# Substitutions in a minibinder against a RusA family endonuclease

The target is a RusA family crossover junction endodeoxyribonuclease from Corynebacterium.

Target sequence: MNTITFRVHGIPATQGSKKHVGRGVMVEMNKKLPAWRKAIINTARAVAPKTPLDCPVSVETTIWVPRPKKPRFNVPATPGDLDKYLRAIGDGIEQAGIVKNDARITHWTATKHYATNTTPPGAHITITWKETQ

Starting binder sequence: MSEIEELREEVERGYEEGDEIRLIVAFIILDVIKSKDNPEVRKYHLENLEVYKDTIPEAKRVLELANQ

Backbone model:
């Protein structure tokens, strides 16, 4: 069992919200995505293997989003779909060269949390794989 | 220790509730410090720090010192 683990610092952003909001208009709904993708890619490149993984991988991630002063819930059950955060991470680790293609990800374990005074916004990402035979 | 570690501590000391940007920057500077012996890795962390150079003065100073 092999692992790569890293911690991305930055404001998490969702990806894949470029669907049109009405006929004839396509809008990227998250203006924070470019900076977040750059943070993922740069941090992942710091730990990427020499050759991108070309085998099935599992990804476990915790995502910390900014905490409002008076949250409705003790976890961020708020706008920002978890699967859209995962899309940003999958594309980021592919672009950084950890995996050859994000299609190699066959298992996700993912959780959203609020950031705290000691745990800044960002993501903790663990990628695991077995050697293929 | 180094001037960069002093800047990291100054950023962390200036943190106030709701100012997650200063906390993010402090942790990126820590990544720069931890990677001092690996120039390629350090470069990637410096590129992440660049995002904040116009909003967090200590980030700009770390970038200047790292380019000397």

All structures and binding outcomes described here are computed rather than measured.

## Variant 1

The binder substitution Glu17→Asp shortens a loop residue that has no stable contact with the target. It is predicted to improve binding, and this variant becomes the parent sequence. Asp17 just reaches target Asn117. The shorter side chain may hold its carboxylate nearer that amide, although so faint a contact is a weak explanation.

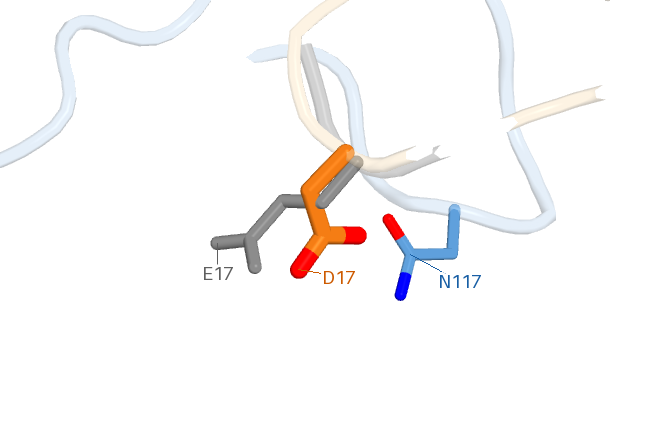
Glu17→Asp beside target Asn117, with the old side chain in gray, the new one in orange and the target residue in blue. Only one of the repeated predictions is pictured each time, with dashes for its possible hydrogen bonds; a bond that most other predictions lack is treated as absent in the text.

## Variant 2

Glu20→Leu, Leu23→Ile and Phe27→Tyr alter binder helix 2. Glu20 lies against target Pro66 and Pro121 and hydrogen-bonds to the Arg67 backbone, Leu23 meets target Asn117 and Pro120, and Phe27 meets target His9 and Pro120.

The calculation disfavors the combination. Tyr27 retains the ring's contacts, but Leu20 lacks the hydrogen bond, and binder Ile23 and Tyr15 both lose target Asn117. Any of these losses could contribute.

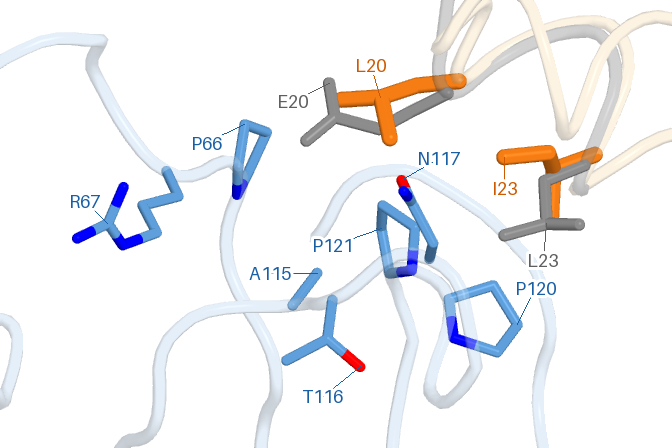
Glu20→Leu and Leu23→Ile near target Pro66, Arg67, Asn117, Pro120 and Pro121.

## Variant 3

Asn48→Gln lengthens a residue in binder helix 3 that rests on target Asn42 and hydrogen-bonds to both Asn42 and Thr43. The substitution is predicted to impair binding severely, and no reliable binding geometry emerges. The extra methylene probably carries the amide beyond the position where it can engage both partners.

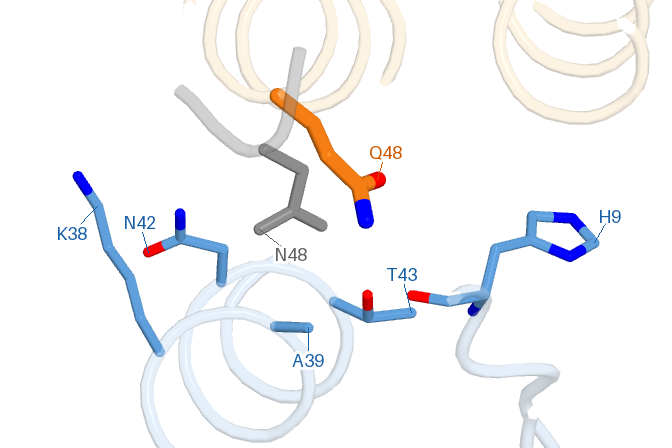
Asn48→Gln with target Ala39, Asn42 and Thr43.

## Variant 4

Glu16→Lys reverses the charge of a binder loop residue with no persistent target contact. It is paired with Tyr44→Gln in helix 3, where the tyrosine lies across target Asn42, Arg45 and Ala46.

The pair is computed to be highly unfavorable. Lys16 stays unengaged, Gln44 misses target Ala46, and binder Asn48 no longer nestles against target Asn42. These changes suggest a cost from losing the ring, though a charge effect is not excluded.

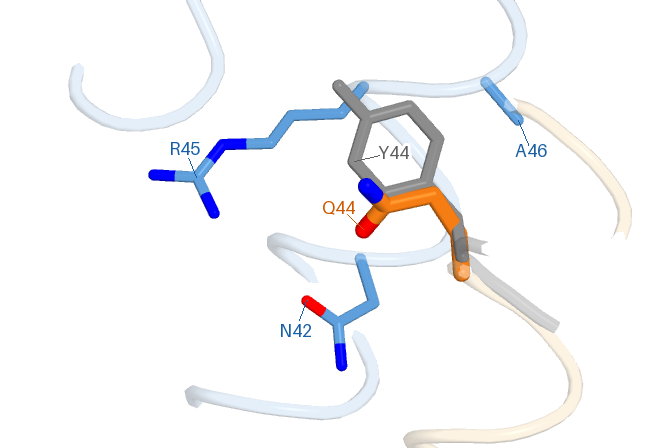
Tyr44→Gln opposite target Asn42, Arg45 and Ala46.

## Variant 5

This variant combines Ile24→Gln and Tyr44→Trp. Ile24, in binder helix 2, sits among target His9, Gly10, Ile11 and Pro121, while Tyr44 covers target Asn42, Arg45 and Ala46.

The calculation strongly disfavors the variant and cannot place it on the target with confidence. A polar amide may suit the largely nonpolar site of Ile24 poorly, or the indole may be too bulky; the effects cannot be separated.

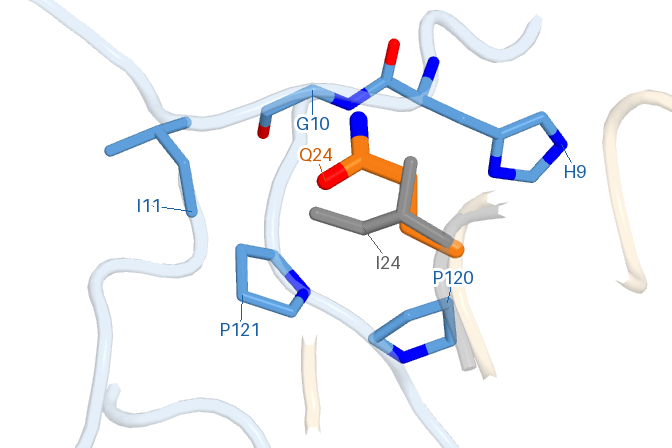
Ile24→Gln, superimposed on the parent pose, with target His9, Gly10, Ile11 and Pro121.

## Variant 6

Tyr44→Lys replaces the binder ring facing target Asn42, Arg45 and Ala46 with a flexible, positively charged chain. This is predicted to impair binding greatly. Lys44 still meets target Asn42 and Arg45, but loses Ala46 and brings its charge close to that of Arg45. Repulsion plausibly compounds the loss of aromatic surface.

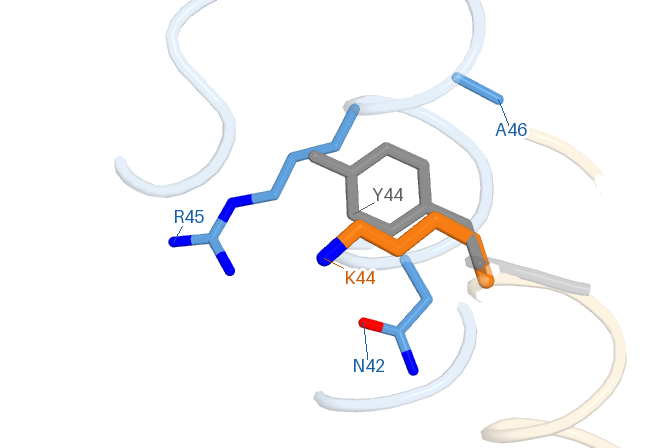
Tyr44→Lys beside target Asn42, Arg45 and Ala46.

## Variant 7

Asp31→Tyr changes a residue of binder helix 2 that hydrogen-bonds to target His9. The substitution is computed to be very unfavorable, leaving no well-defined complex. A large ring may be hard to accommodate beside the target strand in this orientation, but there are no dependable contacts to confirm it.

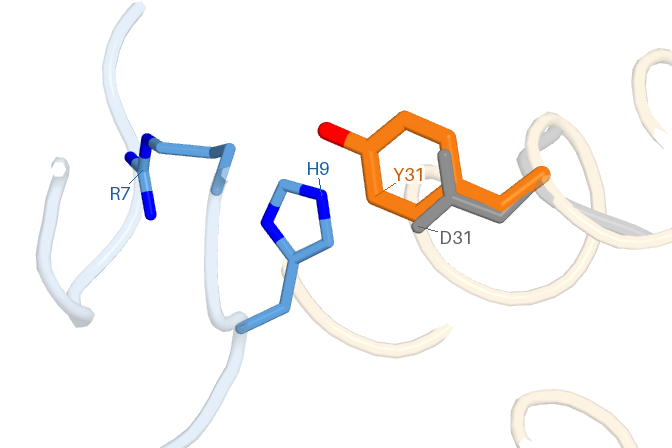
Asp31→Tyr, overlaid on the parent pose, near target Arg7 and His9.

## Variant 8

Tyr44→Gln, Asn48→Ser and Val51→Tyr run along binder helix 3. Tyr44 contacts target Asn42, Arg45 and Ala46, Asn48 hydrogen-bonds to target Asn42 and Thr43, and Val51 grazes target Lys38.

Together they are strongly disfavored by the calculation, and the binder's placement is uncertain. Changing both the ring and the hydrogen-bonding amide probably undermines contact with the target helix, although no single substitution can be blamed.

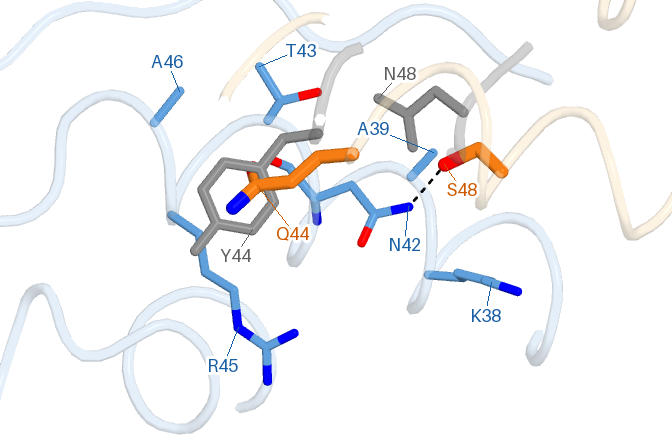
Tyr44→Gln and Asn48→Ser with target Asn42, Thr43, Arg45 and Ala46.

## Variant 9

Tyr44→Gln is now made alone, removing the binder ring that spans target Asn42, Arg45 and Ala46. By itself it is predicted to impair binding severely, so it could account for the outcomes of variants 4 and 8. Here Gln44 touches the same target residues as tyrosine, and the contacts do not explain the penalty. A broad, rigid ring presumably covers them better than a flexible amide.

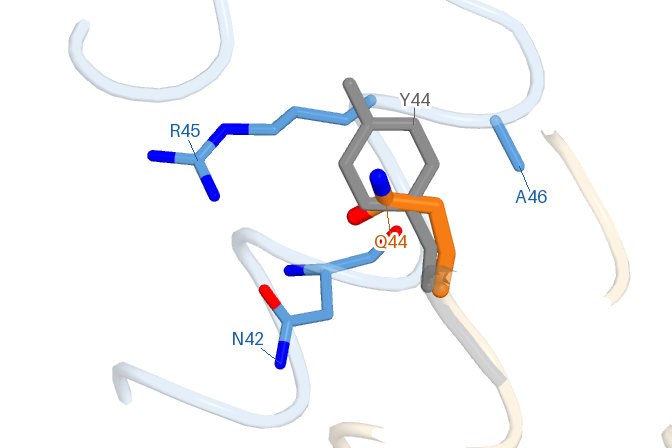
Tyr44→Gln against target Asn42, Arg45 and Ala46.

## Variant 10

Glu20→Leu is also isolated. The binder glutamate rests on target Pro66 and Pro121 and hydrogen-bonds to the Arg67 backbone. The change is computed to be unfavorable. Leu20 keeps the proline contacts but has no polar side-chain group, suggesting that added hydrophobicity does not repay the lost hydrogen bond.

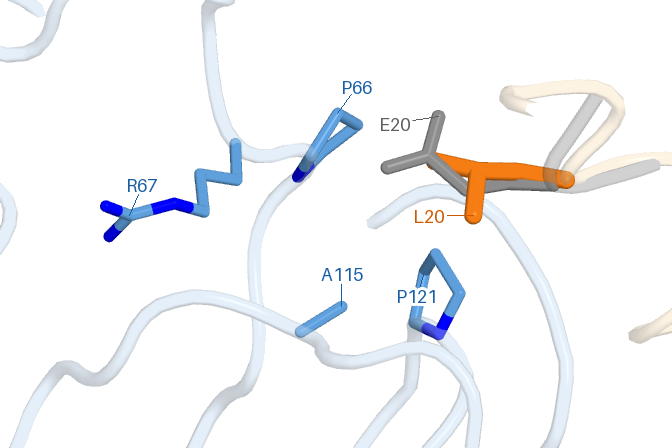
Glu20→Leu among target Pro66, Arg67, Ala115 and Pro121.

## Variant 11

Glu20→Asp, Phe27→Thr and Tyr44→Asp each shorten a binder side chain. Glu20 reaches target Pro66, Pro121 and the Arg67 backbone, Phe27 contacts target His9 and Pro120, and Tyr44 contacts target Asn42, Arg45 and Ala46.

The calculation heavily disfavors this set and yields no trustworthy pose. Removing both rings probably strips away much of the packing surface, and Asp20 may be too short to reach the target backbone.

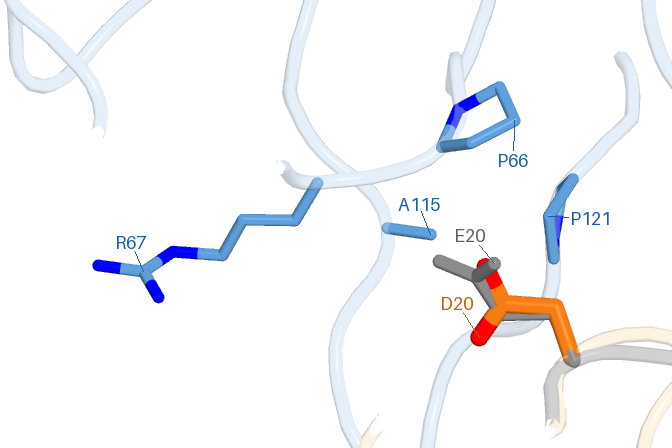
Glu20→Asp, placed on the parent pose, with target Pro66, Arg67, Ala115 and Pro121.

## Variant 12

Glu20→Tyr and His45→Phe alter binder helices 2 and 3, respectively. Glu20 contacts target Pro66 and Pro121 and bonds to the Arg67 backbone, whereas His45 only brushes target Ala46.

The pair is predicted to improve binding, and both substitutions enter the parent sequence. Tyr20 preserves the proline contacts and hydrogen bond while adding packing against target Arg67 and Ala115. Phe45 settles on target Thr43 and Ala46, and binder Glu47 gains a hydrogen bond to target Asn42. Unlike leucine, tyrosine offers both nonpolar surface and a polar tip, and phenylalanine plausibly suits the methyl groups of threonine and alanine. Either or both may supply the gain.

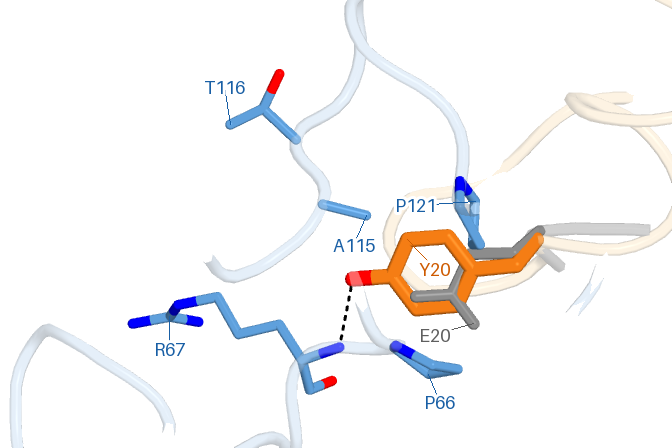
Glu20→Tyr with target Pro66, Arg67, Ala115 and Pro121.

## Variant 13

The binder receives Leu23→Gln, Ile24→Asp and Phe45→Leu. Leu23 lies against target Asn117 and Pro120, Ile24 against target His9, Gly10, Ile11 and Pro121, and Phe45 against target Thr43 and Ala46.

This combination is computed to be highly unfavorable, with no credible docked arrangement. Burying a carboxylate at position 24 is a likely cost, consistent with variant 5, though neither variant isolates that position.

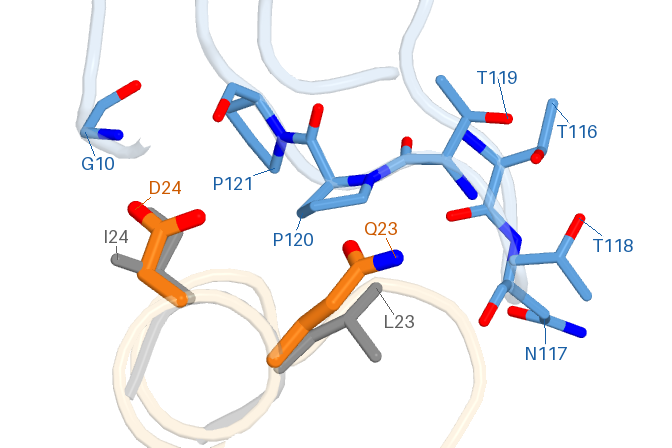
Ile24→Asp and Leu23→Gln, superimposed on the parent pose, near target Gly10, Asn117, Pro120 and Pro121.

## Variant 14

Ile28→Ser accompanies Asp31→Tyr in binder helix 2. In the current parent sequence, Ile28 leans on target His9, which Asp31 now touches only lightly.

The calculation disfavors the pair. The binder adopts a different pose, in which Ser28 skims target Ile11, and Tyr31 contacts target Pro120 and Pro121 and hydrogen-bonds to the backbone from Thr116 through Thr119. These new bonds apparently do not compensate for leaving the earlier arrangement.

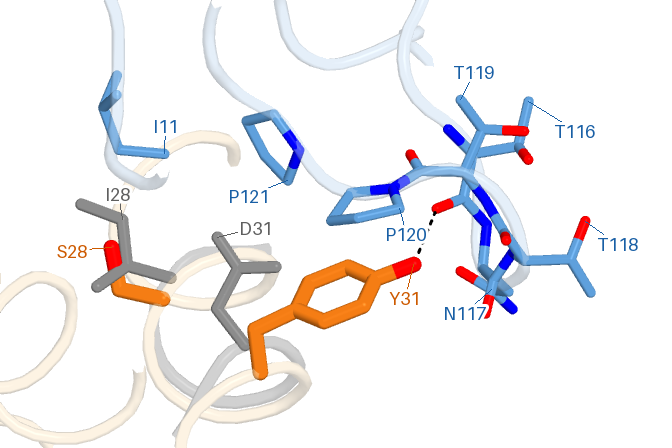
Asp31→Tyr and Ile28→Ser, with the parent binder overlaid on the new pose, near target Ile11 and Thr116 through Pro121.

## Variant 15

Asn48→Gln is repeated in the binder that now carries Tyr20 and Phe45, where Asn48 still hydrogen-bonds to target Asn42 and Thr43. It is again predicted to impair binding severely.

Gln48 touches target Ala39 and Asn42 and keeps the bond to Thr43, but not that to Asn42. Binder Phe45 also loses target Thr43, and binder Ile28 loses target His9. The longer side chain thus appears to disturb the seating of both helices.

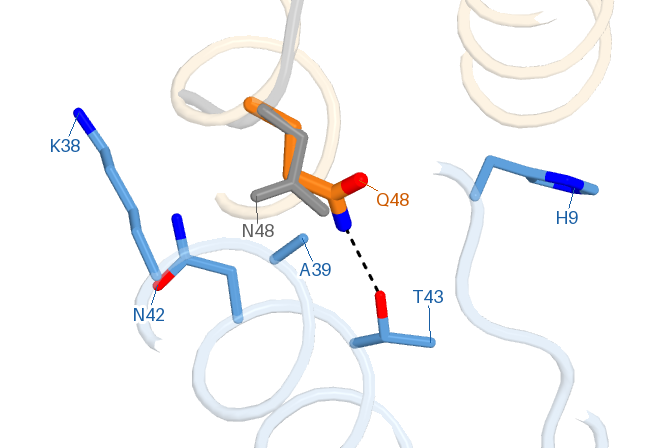
Asn48→Gln with target His9, Ala39, Asn42 and Thr43.

## Variant 16

Glu6→Lys, Phe27→Tyr and Val51→Leu fall in binder helices 1, 2 and 3. Phe27 rests on target His9 and Pro120, while neither Glu6 nor Val51 has a consistent target contact in this parent sequence.

The variant is favored by the calculation, and all three substitutions are carried forward. Tyr27 keeps the ring contacts and adds a hydrogen bond to the backbone of target Thr118. Leu51 lightly meets target Ala35, Lys38 and Ala39, and Lys6 remains unengaged, while binder Glu47 loses its bond to target Asn42. The new hydroxyl is a plausible contributor, but it is never tested alone and forms no such bond in variant 2.

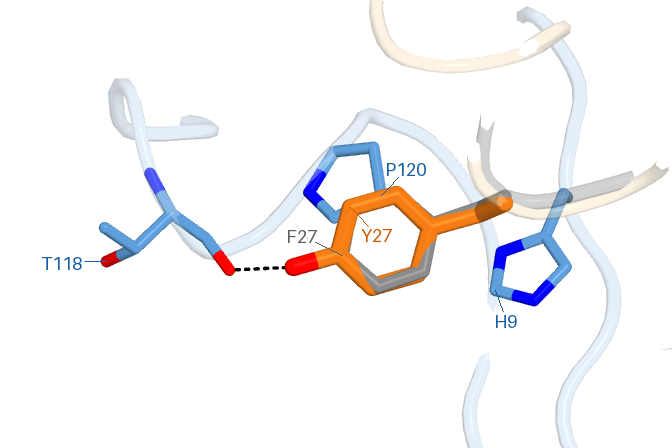
Phe27→Tyr beside target His9, Thr118 and Pro120.

## Variant 17

Tyr20→Gln, Val41→Phe and Tyr44→Glu are combined. Binder Tyr20 contacts target Pro66, Ala115, Pro121 and the Arg67 backbone. In binder helix 3, Val41 meets target Ala46, and Tyr44 meets target Asn42, Arg45 and Ala46.

The set is computed to be very unfavorable. Gln20 retains the backbone hydrogen bond but loses target Ala115, Phe41 finds no new partner, and Glu44 loses target Ala46. Target Asn117 also loses its hydrogen bond with binder Tyr15 and its packing with binder Leu23. Any attraction between Glu44 and target Arg45 seems insufficient to offset these losses.

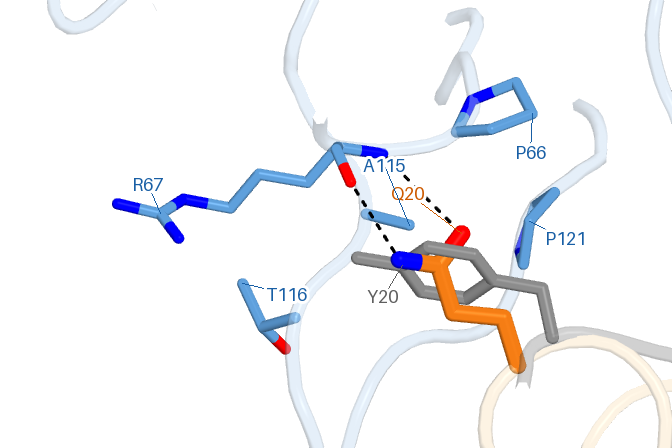
Tyr20→Gln among target Pro66, Arg67, Ala115 and Pro121.

## Variant 18

This variant carries Ile24→Met, Tyr44→His and Glu47→Thr. Binder Ile24 sits among target His9, Gly10, Ile11 and Pro121, Tyr44 covers target Asn42, Arg45 and Ala46, and Glu47 makes marginal contact with target Asn42.

The calculation strongly disfavors it, and no dependable pose is found. Flexible methionine may fit less snugly than branched isoleucine, and histidine offers a smaller, more polar ring than tyrosine, but their individual effects are unresolved.

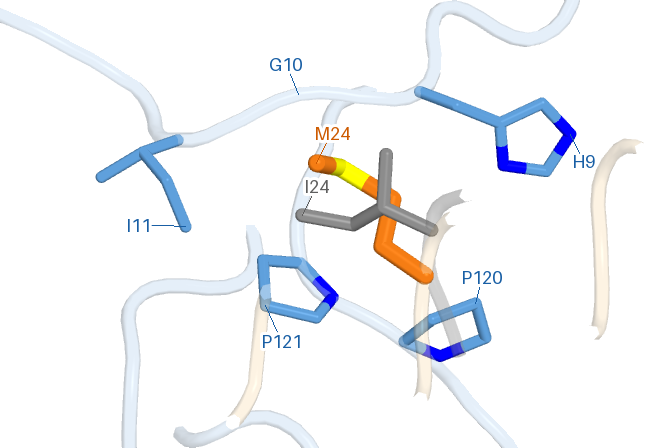
Ile24→Met, overlaid on the parent pose, with target His9, Gly10, Ile11 and Pro121.

## Final design and predicted preferences

Variant 16 is the best design overall, with a confidently modelled interface and predicted binding far better than that of the starting sequence. It carries Glu6→Lys, Glu17→Asp, Glu20→Tyr, Phe27→Tyr, His45→Phe and Val51→Leu.

Final binder sequence: MSEIEKLREEVERGYEDGDYIRLIVAYIILDVIKSKDNPEVRKYFLENLELYKDTIPEAKRVLELANQ

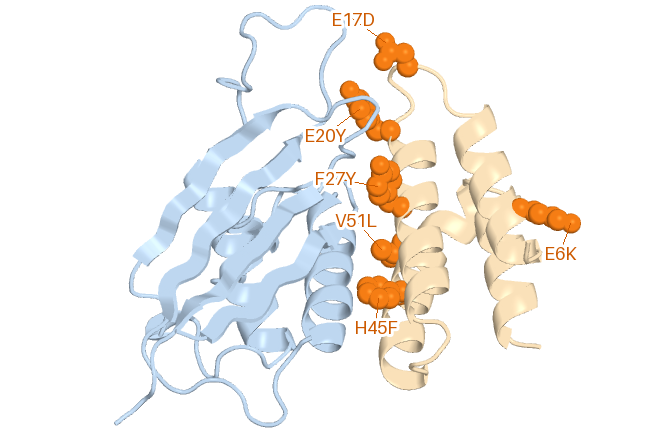
The final complex, with the target in pale blue, the binder in pale orange and side chains that differ from the start as orange spheres.

The predictions favor a binder that engages two target surfaces. Against the target's strand and loops, binder helix 2 supplies aliphatic packing: Ile24 among target His9, Gly10, Ile11 and Pro121, supported by binder Ile21, Leu23 and Ile28. Tyrosines at binder positions 20 and 27, each adopted alongside other substitutions, cover target prolines and hydrogen-bond to loop backbone. In the binder loop, polar Tyr15 and the short acid Asp17 both hydrogen-bond to target Asn117 in the final model.

Against the target helix, single substitutions give the clearest preferences: tyrosine at binder position 44, across target Asn42, Arg45 and Ala46, and the short amide of binder Asn48, bridging target Asn42 and Thr43. Binder Val41 and Phe45 add nonpolar contact around target Ala46.

The predictions disfavor lysine or glutamine at binder position 44, glutamine at 48, tyrosine at 31 and leucine at 20. Polar residues at 24 also appear best avoided, although that evidence comes only from combined substitutions. Overall, the favored designs keep the existing packing core and extend it with side chains that add surface or hydrogen bonds without shifting the pose.